User: The target is the helix-turn-helix DNA binding domain protein from Stormageddonvirus: MTATITEVSPQTVATARRALALIASEQRLIGYAEFGDLLTALGVEGVPPREHYSLRSRYLGHVLGAVGLENGRRGEPLLTAIVRHVVNGKLAEVNPKGYAWPVEQVYGLELSSNSAVAHSHREAERCHAHQWVL

The starting nanobody, numbered sequentially, is: QVQLVESGGGLVQAGGSLRLSCAASGFSFSDVATRWYRQAPGKEREWVAAITLAGDSTYYADSVKGRFTISRDNAKNTVYLQMNSLKPEDTAVYYCNVNLMIGWGESEQYWGQGTQVTVSA

In silico complex, binder last:
């Protein structure tokens, strides 16, 4: 039996994409921890609890990666750009290595940490300007 | 289990053609970008070609542009490298490669075993 590395249910990916598209249409950003809580609130099963940090990070990473890939397939901006670290209660930057991965797959670009952050700002602007179809 | 297997290499005269295949298990090529690399004896591994996730963009090293074509067959979960107008300088072991996400901020490169291409003068 062979499984893919991004095996997250199509329903979970669709739910996550729709939720992030709504946030983007409101000109907002969301933190990684809040994103995980949002998925649970929207009925996504299997989101690891916050105290299981490593499992939760891997799970949310697979969800975010799959959302970015789906954006790419649809010709949409990458919604992964609007999901950020929270530092001292304020939204900050993307995880540059995490964000760079879907960019590489969709756009064929290899980004450094600095260029990943810069790219994420431009991509978030594209997300906020995009007319999302839900 | 992630696995990449290259095939299709061999001995060919200059000016000839070969098609390399890279078959994957444990993931789908439609979910990642894929690259071909090559390594000649005593030299560093060098990038040759890439195809993006959607298959709508392809990229090539200058040394192979116009001669090599990367393509993908999603139904067979296989990526190809069509090599035309081969030159002795193309002699190398050819590898396919993907960069798979393990977690947010963590990824791992996967390589096949390689397939030998030898181009005789």
């Amino acid at each position: 039996m062979t499984a893919t590395i991004t095996e997250v249910s199509p329903q979970t990916v669709a739910t996550a994409r729709r939720a992030l598209a709504l946030i983007a249409s409101e000109q907002r950003l969301i933190g990684y921890a809040e994103f995980g809580d949002l998925l649970t609130a929207l009925g996504v099963e299997g989101v690891p609890p916050r105290e299981h940090y490593s499992l939760r990070s891997r799970y949310l990473g697979h969800v975010l990666g799959a959302v970015g890939l789906e954006n790419g397939r649809r010709g949409e901006p990458l919604l992964t750009a609007i999901v950020r670290h929270v530092v001292n209660g304020k939204l900050a930057e993307v995880n540059p290595k995490g964000y760079a991965w879907p960019v590489e797959q969709v756009y064929g670009l290899e980004l450094s940490s600095n260029s990943a952050v810069a790219h994420s700002h431009r991509e978030a602007e594209r997300c906020h300007a995009h007319q999302w179809v839900l | 289990q992630v696995q990449l297997v290259e095939s299709g290499g061999g001995l060919v005269q200059a000016g000839g053609s070969l098609r390399l295949s890279c078959a994957a298990s444990g993931f789908s090529f439609s979910d990642v970008a894929t690259r071909w690399y090559r390594q000649a004896p005593g030299k560093e591994r060098e990038w040759v070609a890439a195809i993006t996730l959607a298959g709508d963009s392809t990229y090539y090293a200058d040394s192979v542009k116009g001669r090599f074509t990367i393509s993908r067959d999603n139904a067979k979960n296989t990526v190809y490298l069509q090599m035309n107008s081969l030159k002795p300088e193309d002699t190398a072991v050819y590898y396919c490669n993907v960069n798979l996400m393990i977690g947010w901020g963590e990824s791992e490169q996967y390589w096949g075993q390689g397939t030998q291409v030898t181009v005789s003068a």

Reply: Every structure and outcome here is a computed prediction, unconfirmed by experiment.

User: The first trial is Ala33→Gln/Met101→Pro. The binder's Ala33, in CDR1, packs against target Gln105 and makes a backbone hydrogen bond to it. Met101, in CDR3, rests on target Gly61, His62 and Trp101. Is the pair harmful or helpful?

Reply: Very harmful, apparently: the prediction finds no reliable pose. Proline may distort CDR3, but either replacement could be responsible.

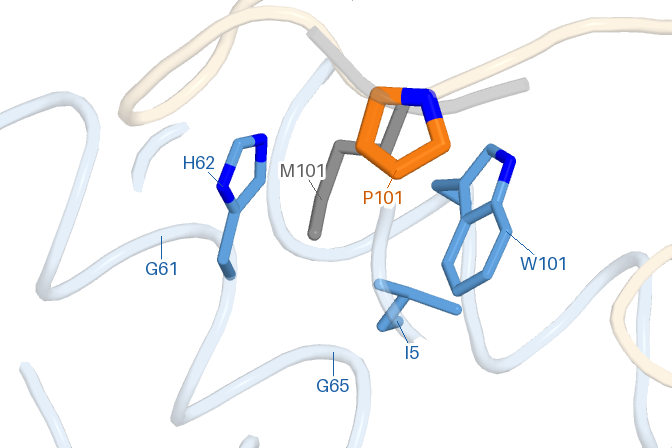
Met101→Pro near target Gly61, His62 and Trp101, with the old side chain gray, the new one orange and target residues blue. Dashes in these pictures mark polar contacts in a single prediction; a bond that most other predictions lack is treated as absent in the text.

User: Leu100 only grazes target Trp101. Does Leu100→Gly weaken predicted binding?

Reply: Not weaker, just equivalent, so leucine stays. Glycine still brushes Trp101, suggesting that the leucine side chain contributes little.

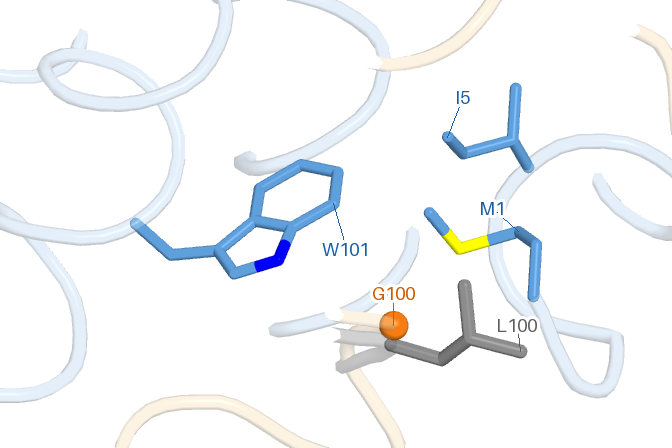
Leu100→Gly near target Ile5 and Trp101.

User: Phe27, in CDR1, lightly touches target Thr4, as Leu100 does Trp101. Is it correct that Phe27→Tyr/Leu100→Phe outperforms the working design?

Reply: Incorrect; it is predicted to underperform. Neither ring gains a firm contact. Binder Tyr37 and Tyr59 add hydrogen bonds, but Asp31 loses its salt bridge to target Arg73, and Leu53 its backbone bond to target Gln105. Those losses may outweigh the gains.

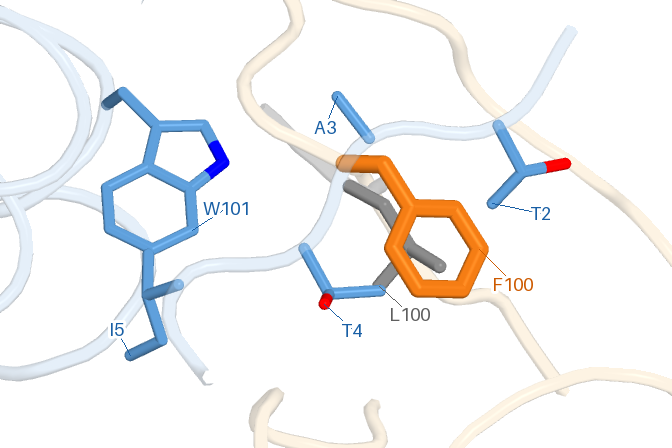
Leu100→Phe near target Ala3 and Trp101.

User: Gly55, in CDR2, has no stable contact with the target. Any binding penalty from Gly55→Lys?

Reply: None; it's a large predicted bonus, and this becomes the working design. Lysine makes no lasting contact either, but binder Thr52 now hydrogen-bonds to the backbone of target Val106. The benefit may be indirect, through the shape of CDR2.

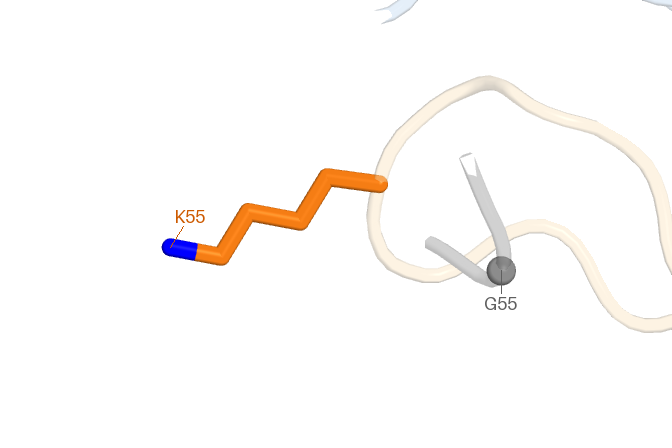
Gly55→Lys, with the old binder laid onto the new pose and no target residue close enough to draw.

User: Gly105, in CDR3, skims target Asn95, Lys97 and Gly98. Is Gly105→Arg harmful or helpful?

Reply: Very harmful, by the prediction. Arginine packs against Asn95, but binder Met101 leaves target Gly61, and Ile102 loses its backbone bond to target His62. A long, positive side chain beside Lys97 may unsettle the loop.

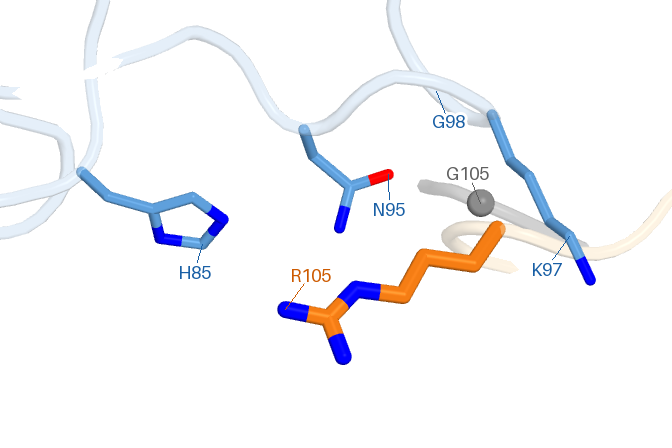
Gly105→Arg near target Asn95, Lys97 and Gly98.

User: At that same lightly touching glycine, does Gly105→Ala make a weaker binder?

Reply: Yes, weaker in the model, though less drastically. Alanine packs against target Lys97, yet the same Gly61 and His62 contacts disappear. Charge alone therefore seems insufficient as an explanation; loop shape probably matters too.

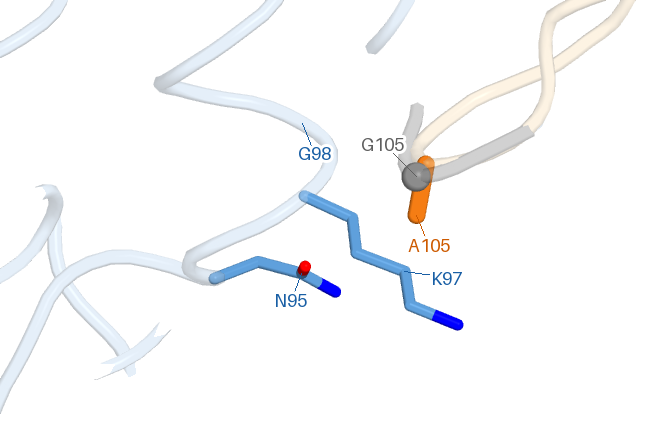
Gly105→Ala near target Asn95, Lys97 and Gly98.

User: Neither Gly26 nor Phe27 holds a contact in the working design. Does Gly26→Leu/Phe27→Thr outperform it?

Reply: No, it is expected to underperform. Neither new residue engages the target, and binder Ser30 loses its backbone bond to target Arg73. The original pair may support CDR1's shape.

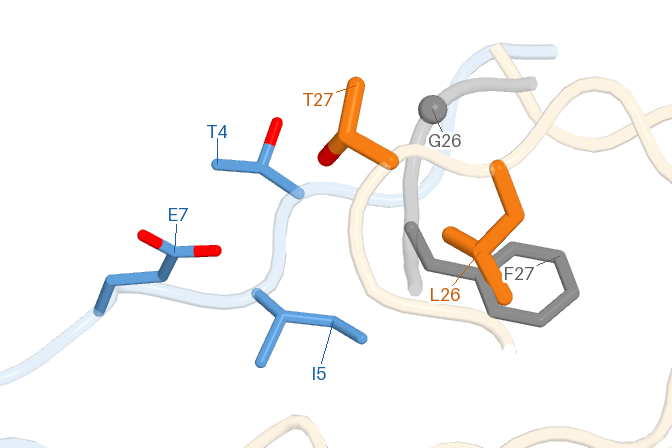
Gly26→Leu/Phe27→Thr near target Thr4, Ile5 and Glu7.

User: Thr52 hydrogen-bonds to target Val106's backbone. Asn99, in CDR3, bonds to target Glu104 and, through a backbone bond, to Trp101. Any penalty from Thr52→Ile/Asn99→Leu?

Reply: Yes, a large predicted penalty. Isoleucine packs against target Tyr107 and Gly108, and leucine against Trp101, but the bonds to Val106 and Glu104 vanish, along with binder Arg35's salt bridge to target Glu110. Greasy side chains seem poor substitutes for these polar ones, though their separate effects are unknown.

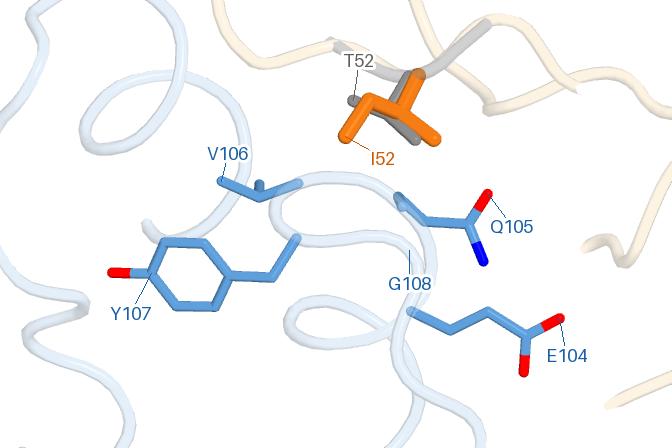
Thr52→Ile near target Val106, Tyr107 and Gly108.

User: Leu100 brushes target Trp101, while Met101 lies against target Gly61, His62 and Trp101. Is Leu100→Asn/Met101→Tyr harmful or helpful?

Reply: Very harmful, apparently, with no dependable pose predicted. Since position 100 tolerates glycine, I suspect the bulky tyrosine, but this trial cannot isolate it.

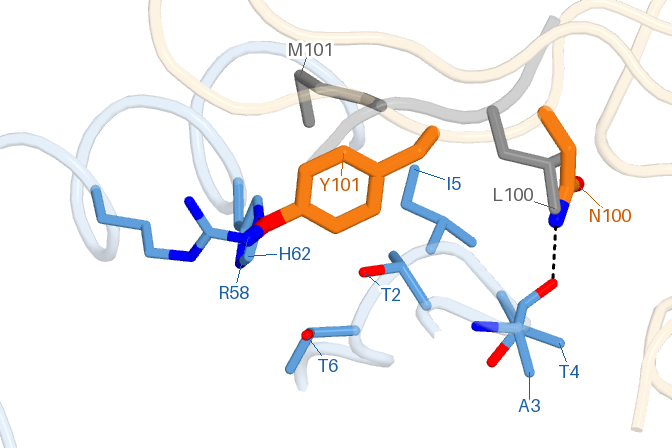
Leu100→Asn/Met101→Tyr near target Ile5, Arg58 and His62.

User: In CDR3, Gly103 grazes target Arg58 and His62, and Gln109 has no stable contact. Might Gly103→Ala/Gln109→Arg weaken binding?

Reply: Not weaker; stronger, in fact, as modelled, and both replacements join the working design. Alanine packs against Arg58, and arginine forms salt bridges with target Glu104 and Glu110. Binder Arg35 also gains a bond to target Gly108's backbone. Matching the acidic patch is a plausible reason, though alanine may share the credit.

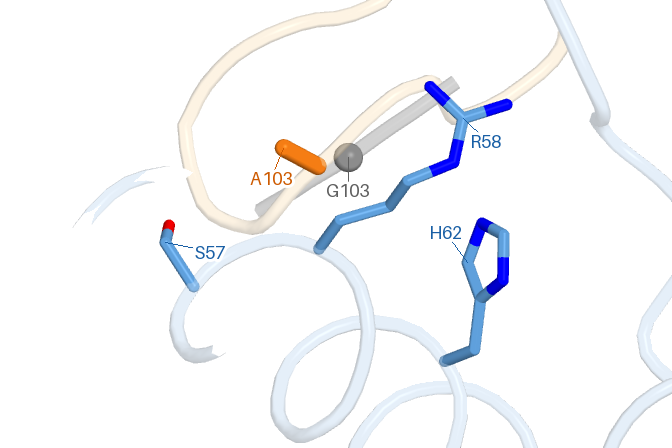
Gly103→Ala near target Ser57, Arg58 and His62.

User: Val32, in CDR1, makes glancing contact with target Trp101 and Gln105. Is it correct that Val32→Tyr beats the working design?

Reply: Incorrect; it falls short in the prediction. Tyrosine packs against target Ile5 and Trp101, so the contacts don't explain the decline.

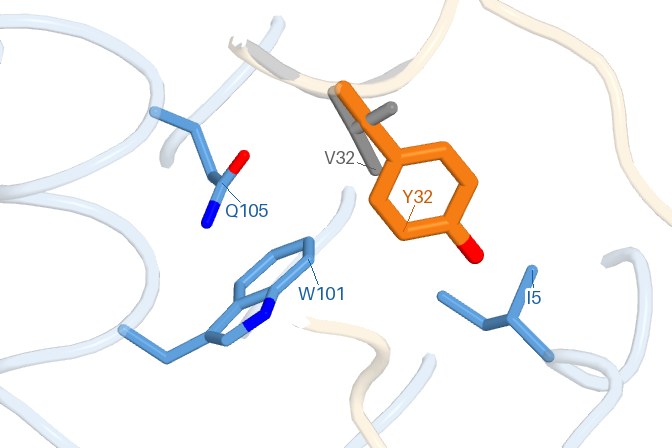
Val32→Tyr near target Ile5, Trp101 and Gln105.

User: Ala33 has its packing and backbone bond with target Gln105, and Gly105 skims target Asn95, Lys97 and Gly98. Any penalty from Ala33→Met/Gly105→Pro?

Reply: None; it's a predicted bonus, and both are carried forward. Methionine keeps the bond and spreads across target Glu104, Gln105 and Gly108. Proline packs against Asn95 and Lys97.

The loop contacts lost with arginine and alanine at 105 go again, but now binder Trp104 makes a backbone bond to target His62 and packs against Ser57 and Arg58. Proline may hold a useful alternative loop shape, or methionine may carry the gain.

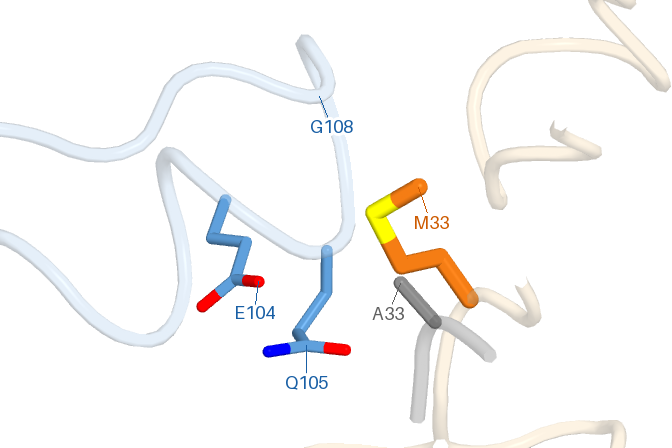
Ala33→Met near target Glu104, Gln105 and Gly108.

User: Asn99 bonds to target Trp101 and Glu104, and Pro105 rests on target Asn95 and Lys97. Is Asn99→Ser/Pro105→Arg harmful or helpful?

Reply: Very harmful, the model suggests. Serine keeps only the backbone bond to Trp101, arginine packs only against Asn95, and binder Trp104 loses its bond to target His62. This fits arginine's earlier showing at 105, although the missing Glu104 bond could also matter.

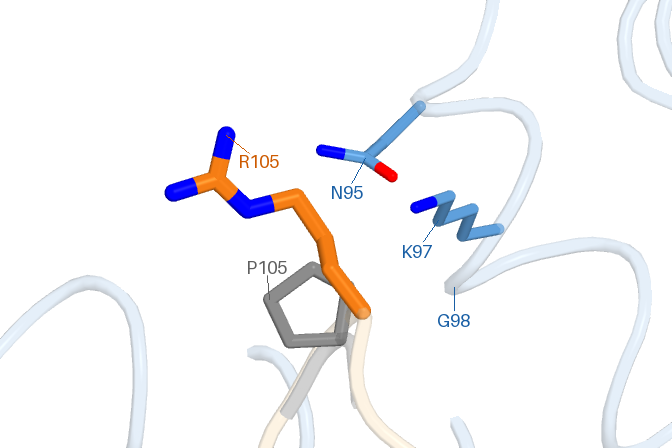
Pro105→Arg near target Asn95, Lys97 and Gly98.

User: Leu100 still just brushes target Trp101. Would Leu100→Val weaken binding?

Reply: Not weaker, just equivalent in the prediction, so leucine remains. Valine touches Trp101 as lightly, again suggesting a peripheral side chain.

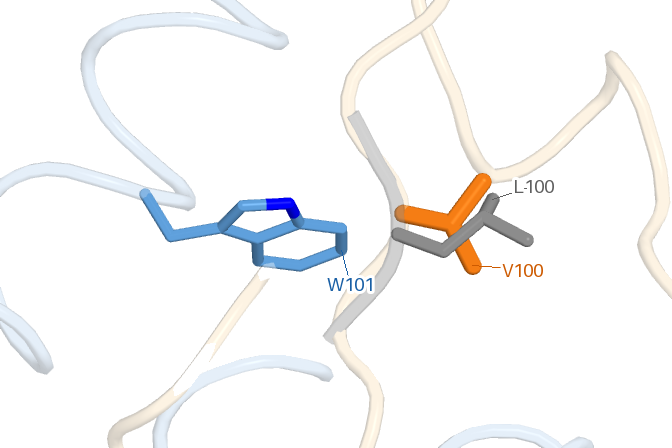
Leu100→Val beside target Trp101.

User: Phe27 now grazes target Ala3, and Asn99 bonds to target Trp101 and Glu104. Does Phe27→His/Asn99→Arg outperform the working design?

Reply: No, it is predicted to underperform. Histidine makes no stable contact. Arg99 forms salt bridges with target Glu104 and Glu110, but binder Arg109 loses its own to Glu104. The arginines may compete, or losing Phe27 may be the cost.

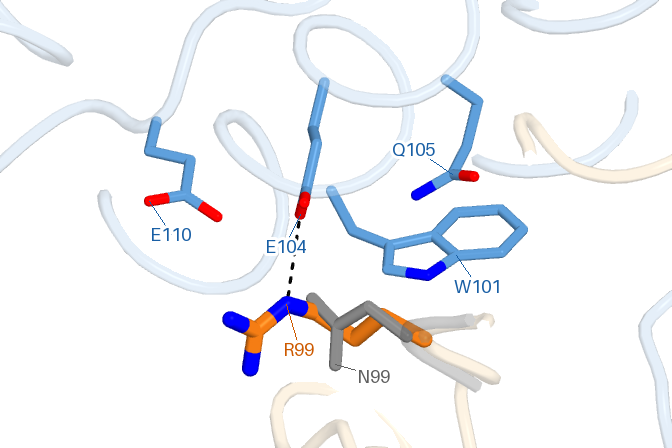
Asn99→Arg near target Trp101, Glu104 and Glu110.

User: Ala103 now lightly touches target Arg58 and His62, while Arg109 pairs with target Glu104 and Glu110. Any penalty from Ala103→Tyr/Arg109→Gly?

Reply: Yes, a computed penalty. Tyrosine packs against Arg58, but glycine gives up the salt bridges, and binder Arg35 loses its bond to target Gly108. That supports a role for Arg109 without clearing tyrosine.

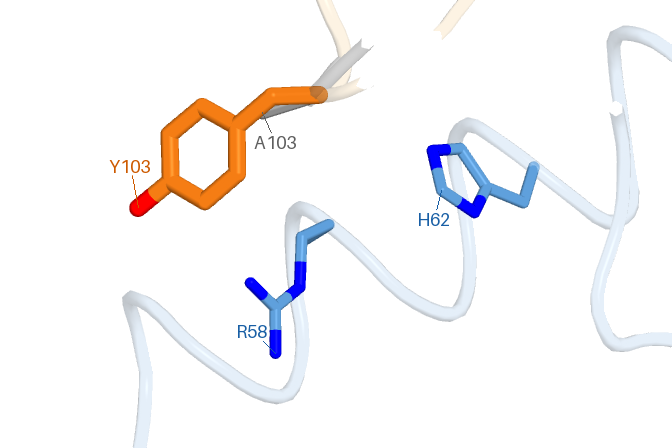
Ala103→Tyr near target Arg58 and His62.

User: Met101 now packs only against target Trp101. Is Met101→Leu harmful or helpful?

Reply: Neither, apparently; predicted binding is similar and methionine stays. Leucine packs against target Ile5, His62 and Trp101, so a similarly sized hydrophobic residue seems to serve equally well.

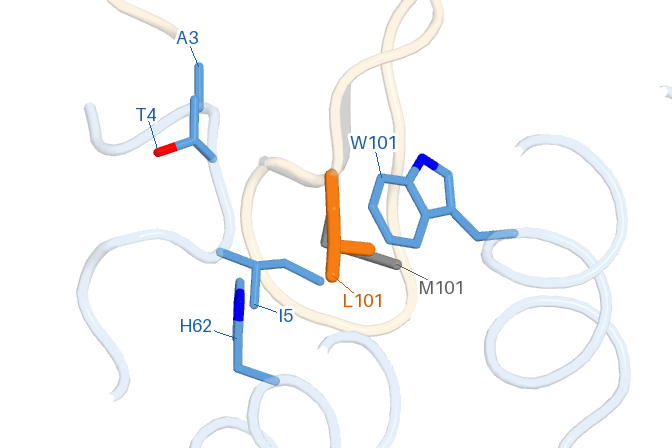
Met101→Leu near target Ile5, His62 and Trp101.

User: Which design is best overall?

Reply: The one carrying Ala33→Met/Gly55→Lys/Gly103→Ala/Gly105→Pro/Gln109→Arg. It has a confidently modelled interface and is predicted to bind far better than the starting nanobody: QVQLVESGGGLVQAGGSLRLSCAASGFSFSDVMTRWYRQAPGKEREWVAAITLAKDSTYYADSVKGRFTISRDNAKNTVYLQMNSLKPEDTAVYYCNVNLMIAWPESERYWGQGTQVTVSA

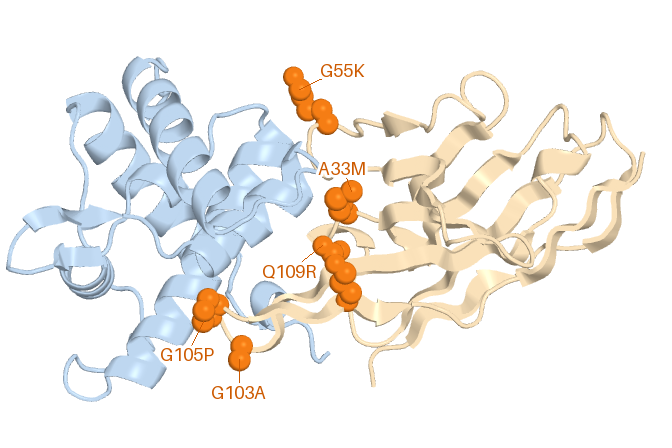
The final complex, with the target pale blue, the binder pale orange and side chains that differ from the start as orange spheres.

User: What does this target want from a binder?

Reply: The predictions favor binder Arg35 and Arg109 facing the target's acidic Glu104 and Glu110, with Asn99 hydrogen-bonding alongside. Around target Gln105 and Val106, they favor hydrophobic packing and backbone bonds from Met33 and Leu53, plus Thr52's hydrogen bond. Lys55 appears to help indirectly. Binder Ser30 and Asp31 hold target Arg73.

In CDR3, they favor methionine or leucine at 101 against target Trp101, and the binder's aromatic Trp104, never replaced here, lying across target Tyr32, Ser57, Arg58, Gly61 and His62. Ala103 and Pro105 flank it, and binder Glu106 pairs with target Lys97. Position 100 tolerates smaller residues.

They disfavor tyrosine at binder position 32 and arginine or alanine at 105. Replacing Phe27 or Asn99, or putting proline or tyrosine at 101, also looks risky, although those changes appear only in pairs. Extra packing alone is no guarantee of better predicted binding.